The target is a cytoplasmic protein from Gammaproteobacteria, possibly a single domain of it: MNNFDQTDVIDAHKFSNYHRHILRDSPFCGCFYCLDIFDYKNIQDWCDDGNTALCPNCSIDAIISLKSDDLITQEFLKAMQKYWF

The starting antibody Fv, numbered sequentially along each chain, is: VH: EVQLVESGGGLVQPGGSLRLSCAASGFTDSSDNANWVRQAPGKGLEWVSYISAEGGRIYYADSVKGRFTISRDNAKNSLYLQMNSLRAEDTAVYYCARFLYRHRLRILSDHWGQGTLVTVSS VL: DIQLTQSPSSLSASVGDRVTITCQASQDVNRPLNWYQQKPGKAPKLLIYDASKLYTGVPSRFSGSGSGTDFTFTISSLQPEDIATYYCQQKRSPKQRTFGGGTKVEIK

A model of the two together, with the target as the first chain:
Amino acid sequence: MNNFDQTDVIDAHKFSNYHRHILRDSPFCGCFYCLDIFDYKNIQDWCDDGNTALCPNCSIDAIISLKSDDLITQEFLKAMQKYWF
Amino acid sequence: EVQLVESGGGLVQPGGSLRLSCAASGFTDSSDNANWVRQAPGKGLEWVSYISAEGGRIYYADSVKGRFTISRDNAKNSLYLQMNSLRAEDTAVYYCARFLYRHRLRILSDHWGQGTLVTVSS
Amino acid sequence: DIQLTQSPSSLSASVGDRVTITCQASQDVNRPLNWYQQKPGKAPKLLIYDASKLYTGVPSRFSGSGSGTDFTFTISSLQPEDIATYYCQQKRSPKQRTFGGGTKVEIK
């Protein structure tokens, strides 16, 4: 996600649930509620019968898979927060 | 109807112990975060402890760390606070509080019990 | 630790007045800031979550704004039933769920 627009923000939301296997293989995970970025191994709580991650920082089901933790990715999480929250 | 009921408060001498319980009813989802919050007479709200839905994350305020232990039994919809080595400054009304925020389901709820009084006095 | 400083600690106002309370955080808390109302002898009740969103069933005269470190809570037209103490709470981290010191609101 080197450059993104509002369509990318809207489309990414479908990857915020039923995603346990995707998150396990992700280099990073990010919360678009509290903006924390963390390793999959930090996730200790799950909902949706164990399929949807709860943020290890804020406990909200607002986690997506990330490819990096760079500034563009951090801005994408902020855009997600602004749109969805 | 969601209800939280605290129990186990009372009068205890310094150095004593008490165990507080919080019974929950009317919840359809036991995946919420739970907290203990206390309020000394005439004072403000002070967060005491947090436990995550499955119990994997537990945190304490510095003022109680090492003396208090939070736990939960999700099969009984119950939350507990074991308080050891009690001090006069632990005198307060203790509330249990449960907060559920599920973005996908658009659920947000915040529930508090009515509190139980703990008095630590010689 | 994230400290929350509320101002003022108490105030008196007339019915119909606009009331404003501020909450300042010692560190960036972004948006997870709540406002609670507590009436004497009762448990706190959530009014505002995520700095500005109204909790279900809360009258529209209550509002919140701000982000980062500076937050404001407003009662647009004070009513007799709004006599209470108001608290801000940050939820940035489960490691600390700190409250402000409270603001007692009274009617003149």

All structures and effects on binding described here come from computation, and none has been measured.

The first variant, light R92Q in CDR-L3, is predicted to bind far worse than the starting design. Light Arg92 hydrogen-bonds to target Asn57 through its backbone, and with glutamine there the complex cannot be modelled reliably. Glutamine has the same backbone, so that contact does not explain the loss. The starting sequence remains the working design.

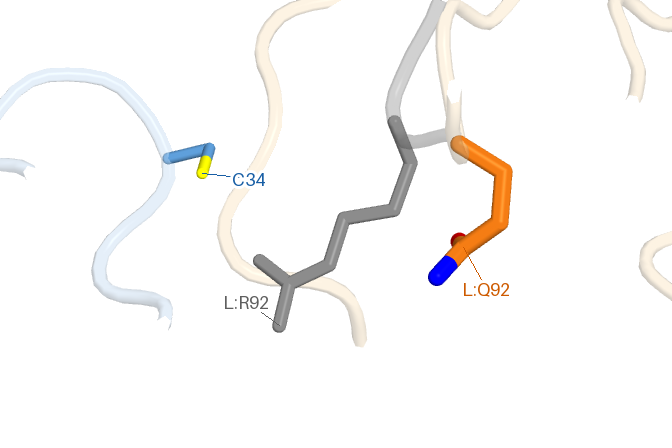
Light R92Q is overlaid on the earlier pose near target Cys34, with the old side chain gray, the new one orange and the target blue. The close-ups each come from a single predicted structure, whose polar contacts are dashed; the discussion ignores those that don't recur across predictions.

With heavy R102L in CDR-H3, predicted affinity is much lower. Heavy Arg102 rests against target Leu54 and Asp61, a pairing that suits a long aliphatic stem with a positive tip. The leucine variant has no dependable binding geometry, so it is only an inference that hydrophobic character alone falls short here. Arginine stays.

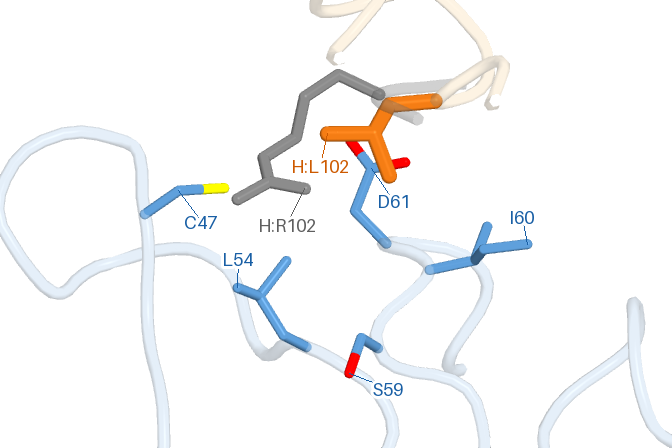
Heavy R102L is shown with target Cys47, Leu54, Ser59, Ile60 and Asp61.

Light P94L in CDR-L3 leaves predicted binding about the same. Proline lies against target Asn57, whereas leucine also reaches Cys58 and Ser59 and forms a main-chain hydrogen bond with the Asn57 backbone. Light Asn30 and Arg31 gain hydrogen bonds to target Gln81 and the Phe85 backbone, respectively, but heavy Tyr50 and Glu54 lose theirs to target Ser59 and Asp45. The gains and losses may cancel, and the substitution is not kept.

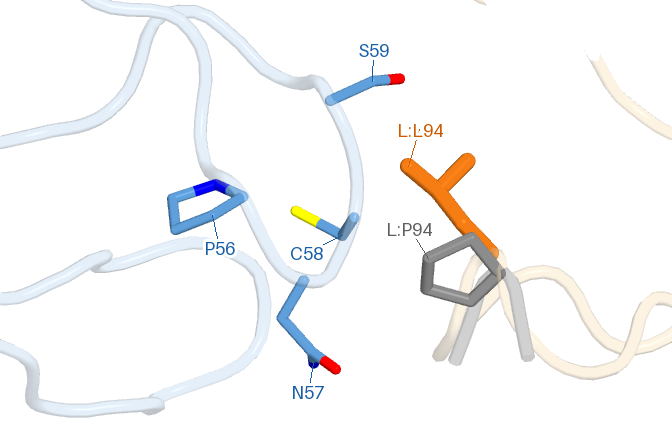
Light P94L is shown beside target Pro56, Asn57, Cys58 and Ser59.

Heavy H103R in CDR-H3 makes predicted binding much weaker. The histidine sits among target His13, Phe32, Trp84 and Phe85, hydrogen-bonding to His13 and, through its backbone, to Asp61. The arginine variant cannot be placed with confidence and is dropped. A long, charged side chain is probably a poor replacement for a compact ring in this aromatic pocket.

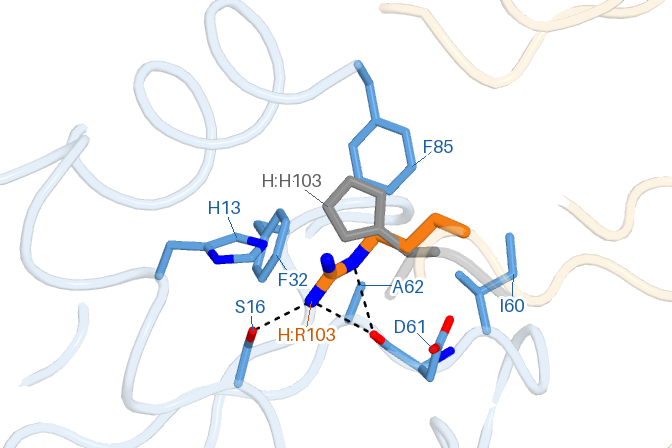
Heavy H103R is shown among target residues including His13, Phe32, Asp61 and Phe85.

Heavy R102N is predicted to bind far worse than the working design. No trustworthy complex emerges to show what becomes of the arginine's contacts with target Leu54 and Asp61. Asparagine is polar but short and neutral, which suggests that polarity alone is no more sufficient than leucine's hydrophobicity.

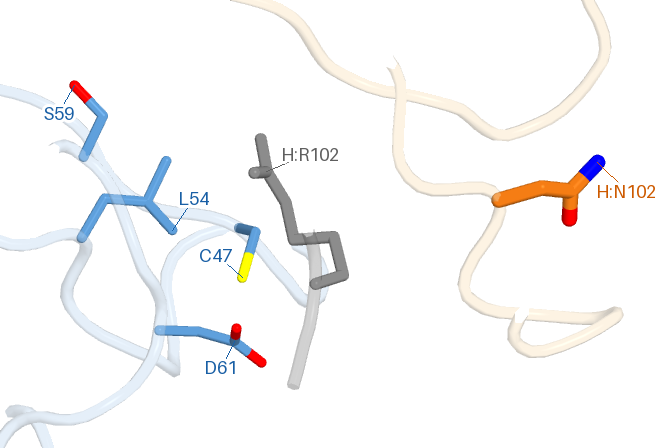
Heavy R102N is overlaid on the earlier pose with target Cys47, Leu54, Ser59 and Asp61.

For heavy R102A, predicted affinity is far lower, and the binding geometry is again uncertain. A methyl group would offer little to target Leu54 and Asp61. Leucine, asparagine and alanine all remove both length and positive charge, so either property, or both, could be what matters. The working design keeps heavy Arg102.

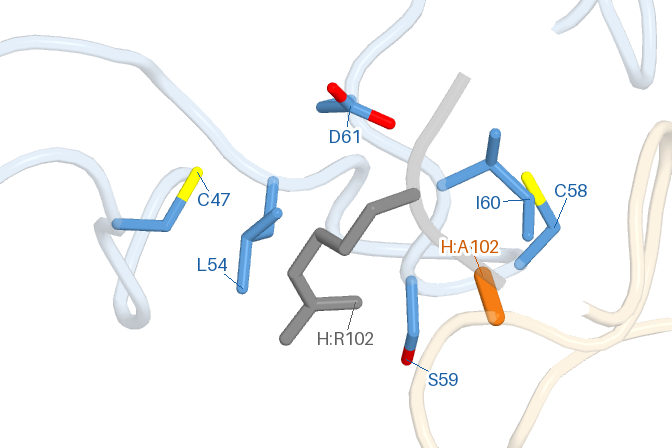
Heavy R102A is overlaid on the earlier pose near target residues including Cys47, Leu54 and Asp61.

Light N30G in CDR-L1 gives stronger predicted binding. The asparagine only grazes target Leu35 and Gln81, and glycine retains just a slight contact with Gln81. Meanwhile, light Arg92 comes to rest against target Cys34. Removing a little-used side chain, or giving the backbone more freedom, may let the neighboring loops settle. This variant becomes the working design.

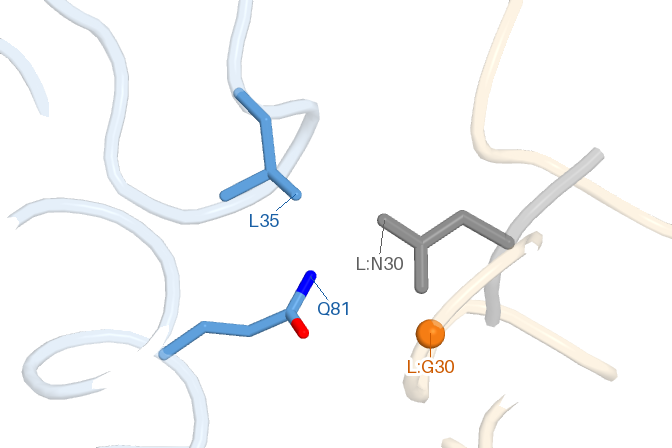
Light N30G is shown with target Leu35 and Gln81.

The next variant combines heavy S52Y, G56T and Y101M, and it is predicted to bind much worse. In CDR-H2, heavy Ser52 and Gly56 make only glancing contact with target Asp45 and Gln44, respectively, while heavy Tyr101 in CDR-H3 lies against target Tyr33, Ile60 and Phe85. The variant yields no reliable structure of the complex. Losing the aromatic ring and crowding CDR-H2 are both plausible causes, but they cannot be separated, and none of the substitutions is kept.

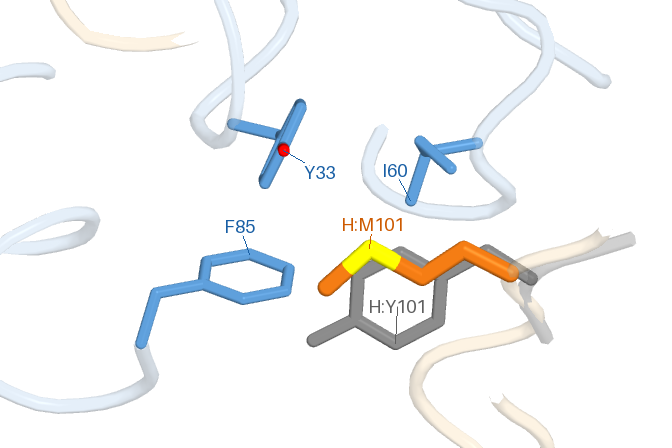
Heavy Y101M is shown with target Tyr33, Ile60 and Phe85.

Predicted affinity is higher when heavy G56S, heavy R57Q and light P94N are made together. Where heavy Gly56 only brushes target Gln44, serine hydrogen-bonds to Asp45. Heavy Gln57 replaces the arginine's packing against target Pro56 with a hydrogen bond to that residue's backbone. Light Asn94 goes beyond proline's simple contact with target Asn57: it bonds to the Asn57 backbone through both main chain and side chain, lies against Cys58 and hydrogen-bonds to Ser59.

Nearby, light Ser93 gains a hydrogen bond to target Asn57, and heavy Glu54 stops packing against target Asp45. Neutral polar side chains seem well matched to the polar groups of these target loops, although the gain cannot be assigned to any one substitution. All three enter the working design.

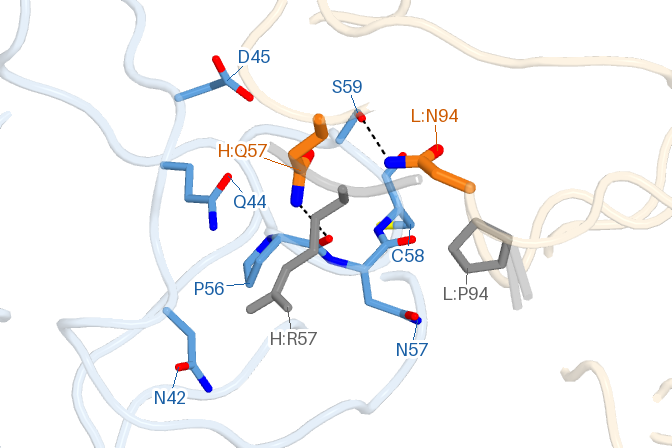
Heavy R57Q and light P94N are shown with target residues including Asp45, Pro56, Asn57, Cys58 and Ser59.

Heavy E54Q in CDR-H2 is predicted to bind better. Glutamate and glutamine each make only marginal contact with target Asp45, so no new bond accounts for the difference. The likely reason is electrostatic: glutamine keeps nearly the same shape while removing a negative charge close to the target's carboxylate. The substitution is carried forward.

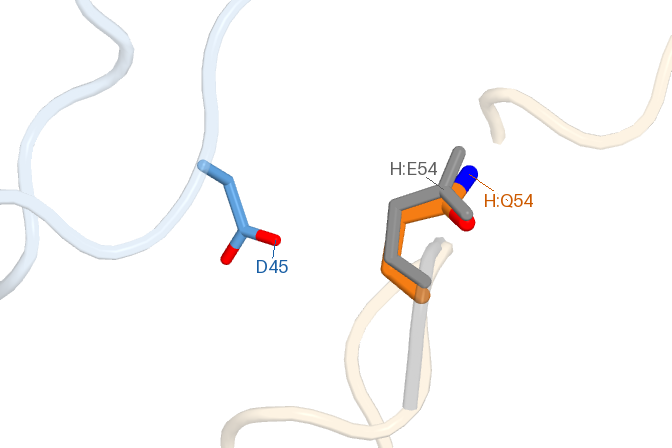
Heavy E54Q is shown next to target Asp45.

With light P32M in CDR-L1, predicted affinity hardly moves. Methionine keeps proline's contact with target Tyr33 and extends to Cys34, and heavy Gln54 gains a hydrogen bond to the backbone of target Trp46. In exchange, light Arg31 and Lys53 lose their packing against target Gln81 and Phe85, respectively, and light Arg92 loses a hydrogen bond to the target Cys34 backbone. The larger side chain appears merely to redistribute contacts, and proline stays.

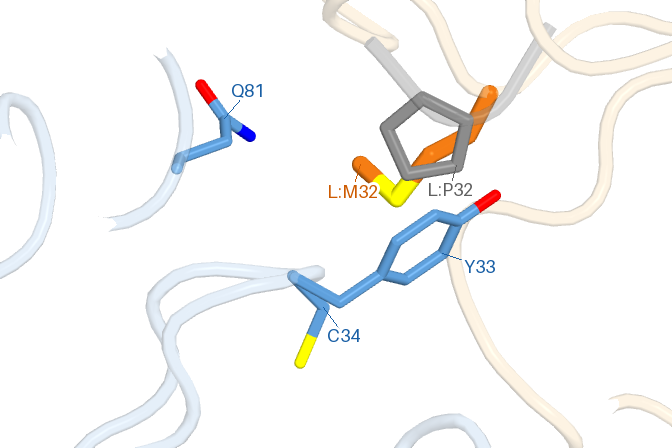
Light P32M is shown with target Tyr33, Cys34 and Gln81.

Predicted binding is stronger with heavy H103F. Phenylalanine keeps the histidine's contacts with target His13, Phe32, Trp84 and Phe85, preserves the backbone hydrogen bond to Asp61, and now packs against Asp61 as well. The hydrogen bond to His13 disappears, as does the one from the light Asn94 side chain to the target Asn57 backbone. Taken with the arginine result, this suggests that the pocket values a neutral, hydrophobic ring above side-chain hydrogen bonding. Heavy Phe103 joins the working design.

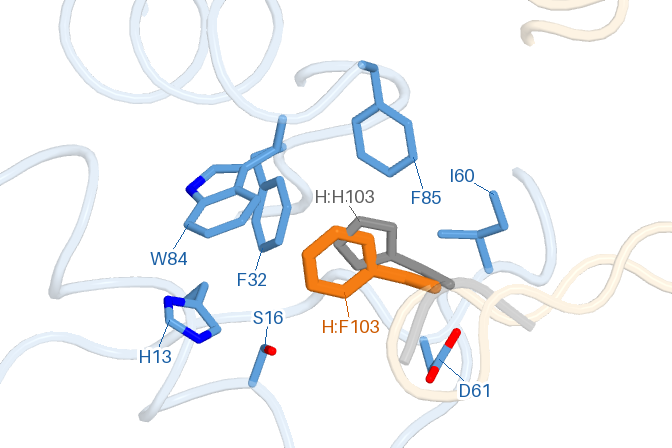
Heavy H103F is shown among target residues including His13, Phe32, Asp61, Trp84 and Phe85.

Heavy Q57S is predicted to bind about as well as the working design. Glutamine hydrogen-bonds to the backbone of target Pro56, while the shorter serine bonds to Gln44 and Asp45 instead. This position seems to have alternative polar partners of similar value. Glutamine is retained.

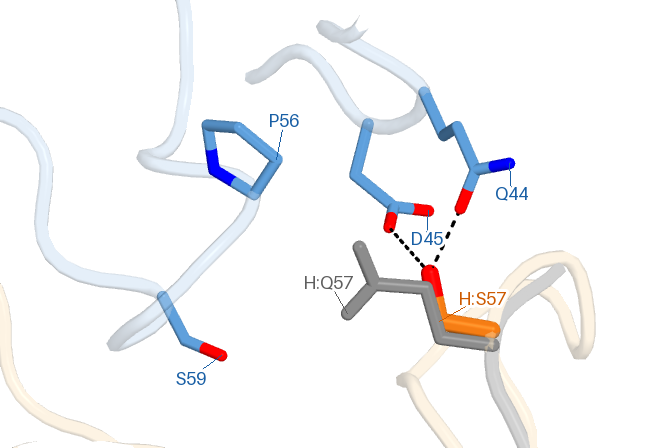
Heavy Q57S is shown with target Gln44, Asp45, Pro56 and Ser59.

Light P32I leaves predicted affinity essentially unchanged. Like methionine, isoleucine adds target Cys34 to the existing Tyr33 contact. Heavy Ser52 gains a hydrogen bond to target Asp45, and heavy Gln54 packs against Asp45 and bonds to the target Trp46 backbone. However, heavy Arg102 loses its packing with target Leu54, and light Arg31 gives up both its packing with target Gln81 and its bond to the Phe85 backbone. Extra bulk again seems to trade one set of contacts for another, and it is not adopted.

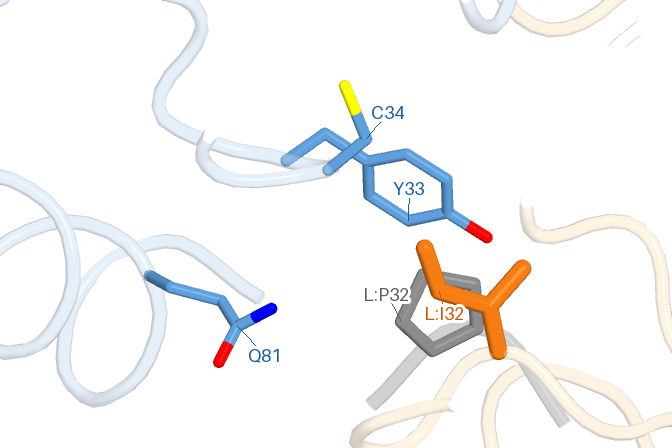
Light P32I is shown beside target Tyr33, Cys34 and Gln81.

The reversion heavy S56G makes no clear difference to predicted binding. Serine's side-chain hydrogen bond to target Asp45 gives way to one from the glycine backbone. Heavy Ser52 and the heavy Gln54 backbone also bond to Asp45, and Gln54 packs against it. Heavy Gln57 loses its bond to target Pro56, and heavy Arg102 its packing with target Leu54. Serine therefore looks dispensable in this setting, perhaps because the loop has other ways to engage Asp45, but the working design keeps it.

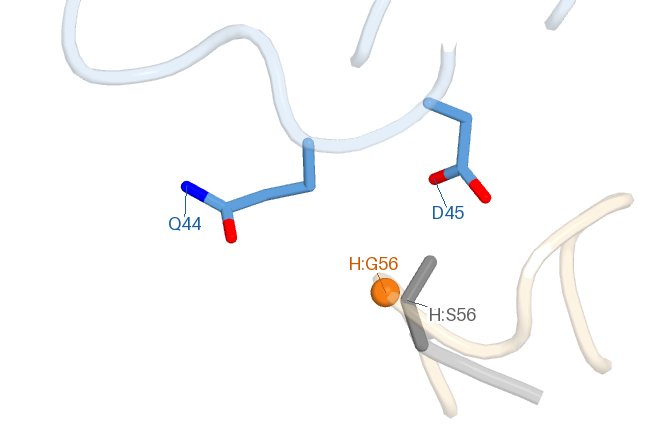
Heavy S56G is shown with target Gln44 and Asp45.

The best design overall carries heavy E54Q, G56S, R57Q and H103F together with light N30G and P94N. It is predicted to bind far better than the starting design, and its interface is modelled with confidence.

Its sequence is: VH: EVQLVESGGGLVQPGGSLRLSCAASGFTDSSDNANWVRQAPGKGLEWVSYISAQGSQIYYADSVKGRFTISRDNAKNSLYLQMNSLRAEDTAVYYCARFLYRFRLRILSDHWGQGTLVTVSS VL: DIQLTQSPSSLSASVGDRVTITCQASQDVGRPLNWYQQKPGKAPKLLIYDASKLYTGVPSRFSGSGSGTDFTFTISSLQPEDIATYYCQQKRSNKQRTFGGGTKVEIK

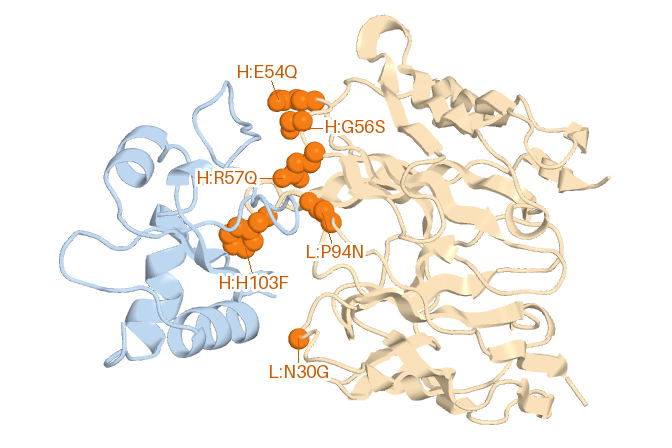
The final complex is shown with the target pale blue, the binder pale orange and the side chains that differ from the start as orange spheres.

For this target, the predictions favor a CDR-H3 that alternates aromatic rings with arginines. Heavy Phe103 occupies the pocket formed by target His13, Phe32, Trp84 and Phe85, and heavy Tyr101 covers target Tyr33, Ile60 and Phe85. Heavy Arg102 spans target Leu54 and Asp61. Heavy Arg104, which no variant tests, forms a salt bridge with target Asp48 and a backbone hydrogen bond to Asp61.

Around that core, they favor neutral polar residues: glutamine at heavy 54 near target Asp45, glutamine or serine at heavy 57, and serine at heavy 56, where glycine does about as well. Light Asn94, adopted as part of a combination, engages target Asn57 through Ser59. The light chain also does best with glycine at 30 and with Arg92 against target Cys34, while light Pro32 and Asp50 meet target Tyr33.

The predictions argue against a shorter, neutral residue at heavy 102, arginine at heavy 103, glutamine at light 92 and a negative charge at heavy 54. They also disfavor enlarging heavy 52 and 56 while removing the ring at heavy 101. Larger hydrophobic side chains at light 32 or 94 add local contacts but bring no gain in predicted affinity.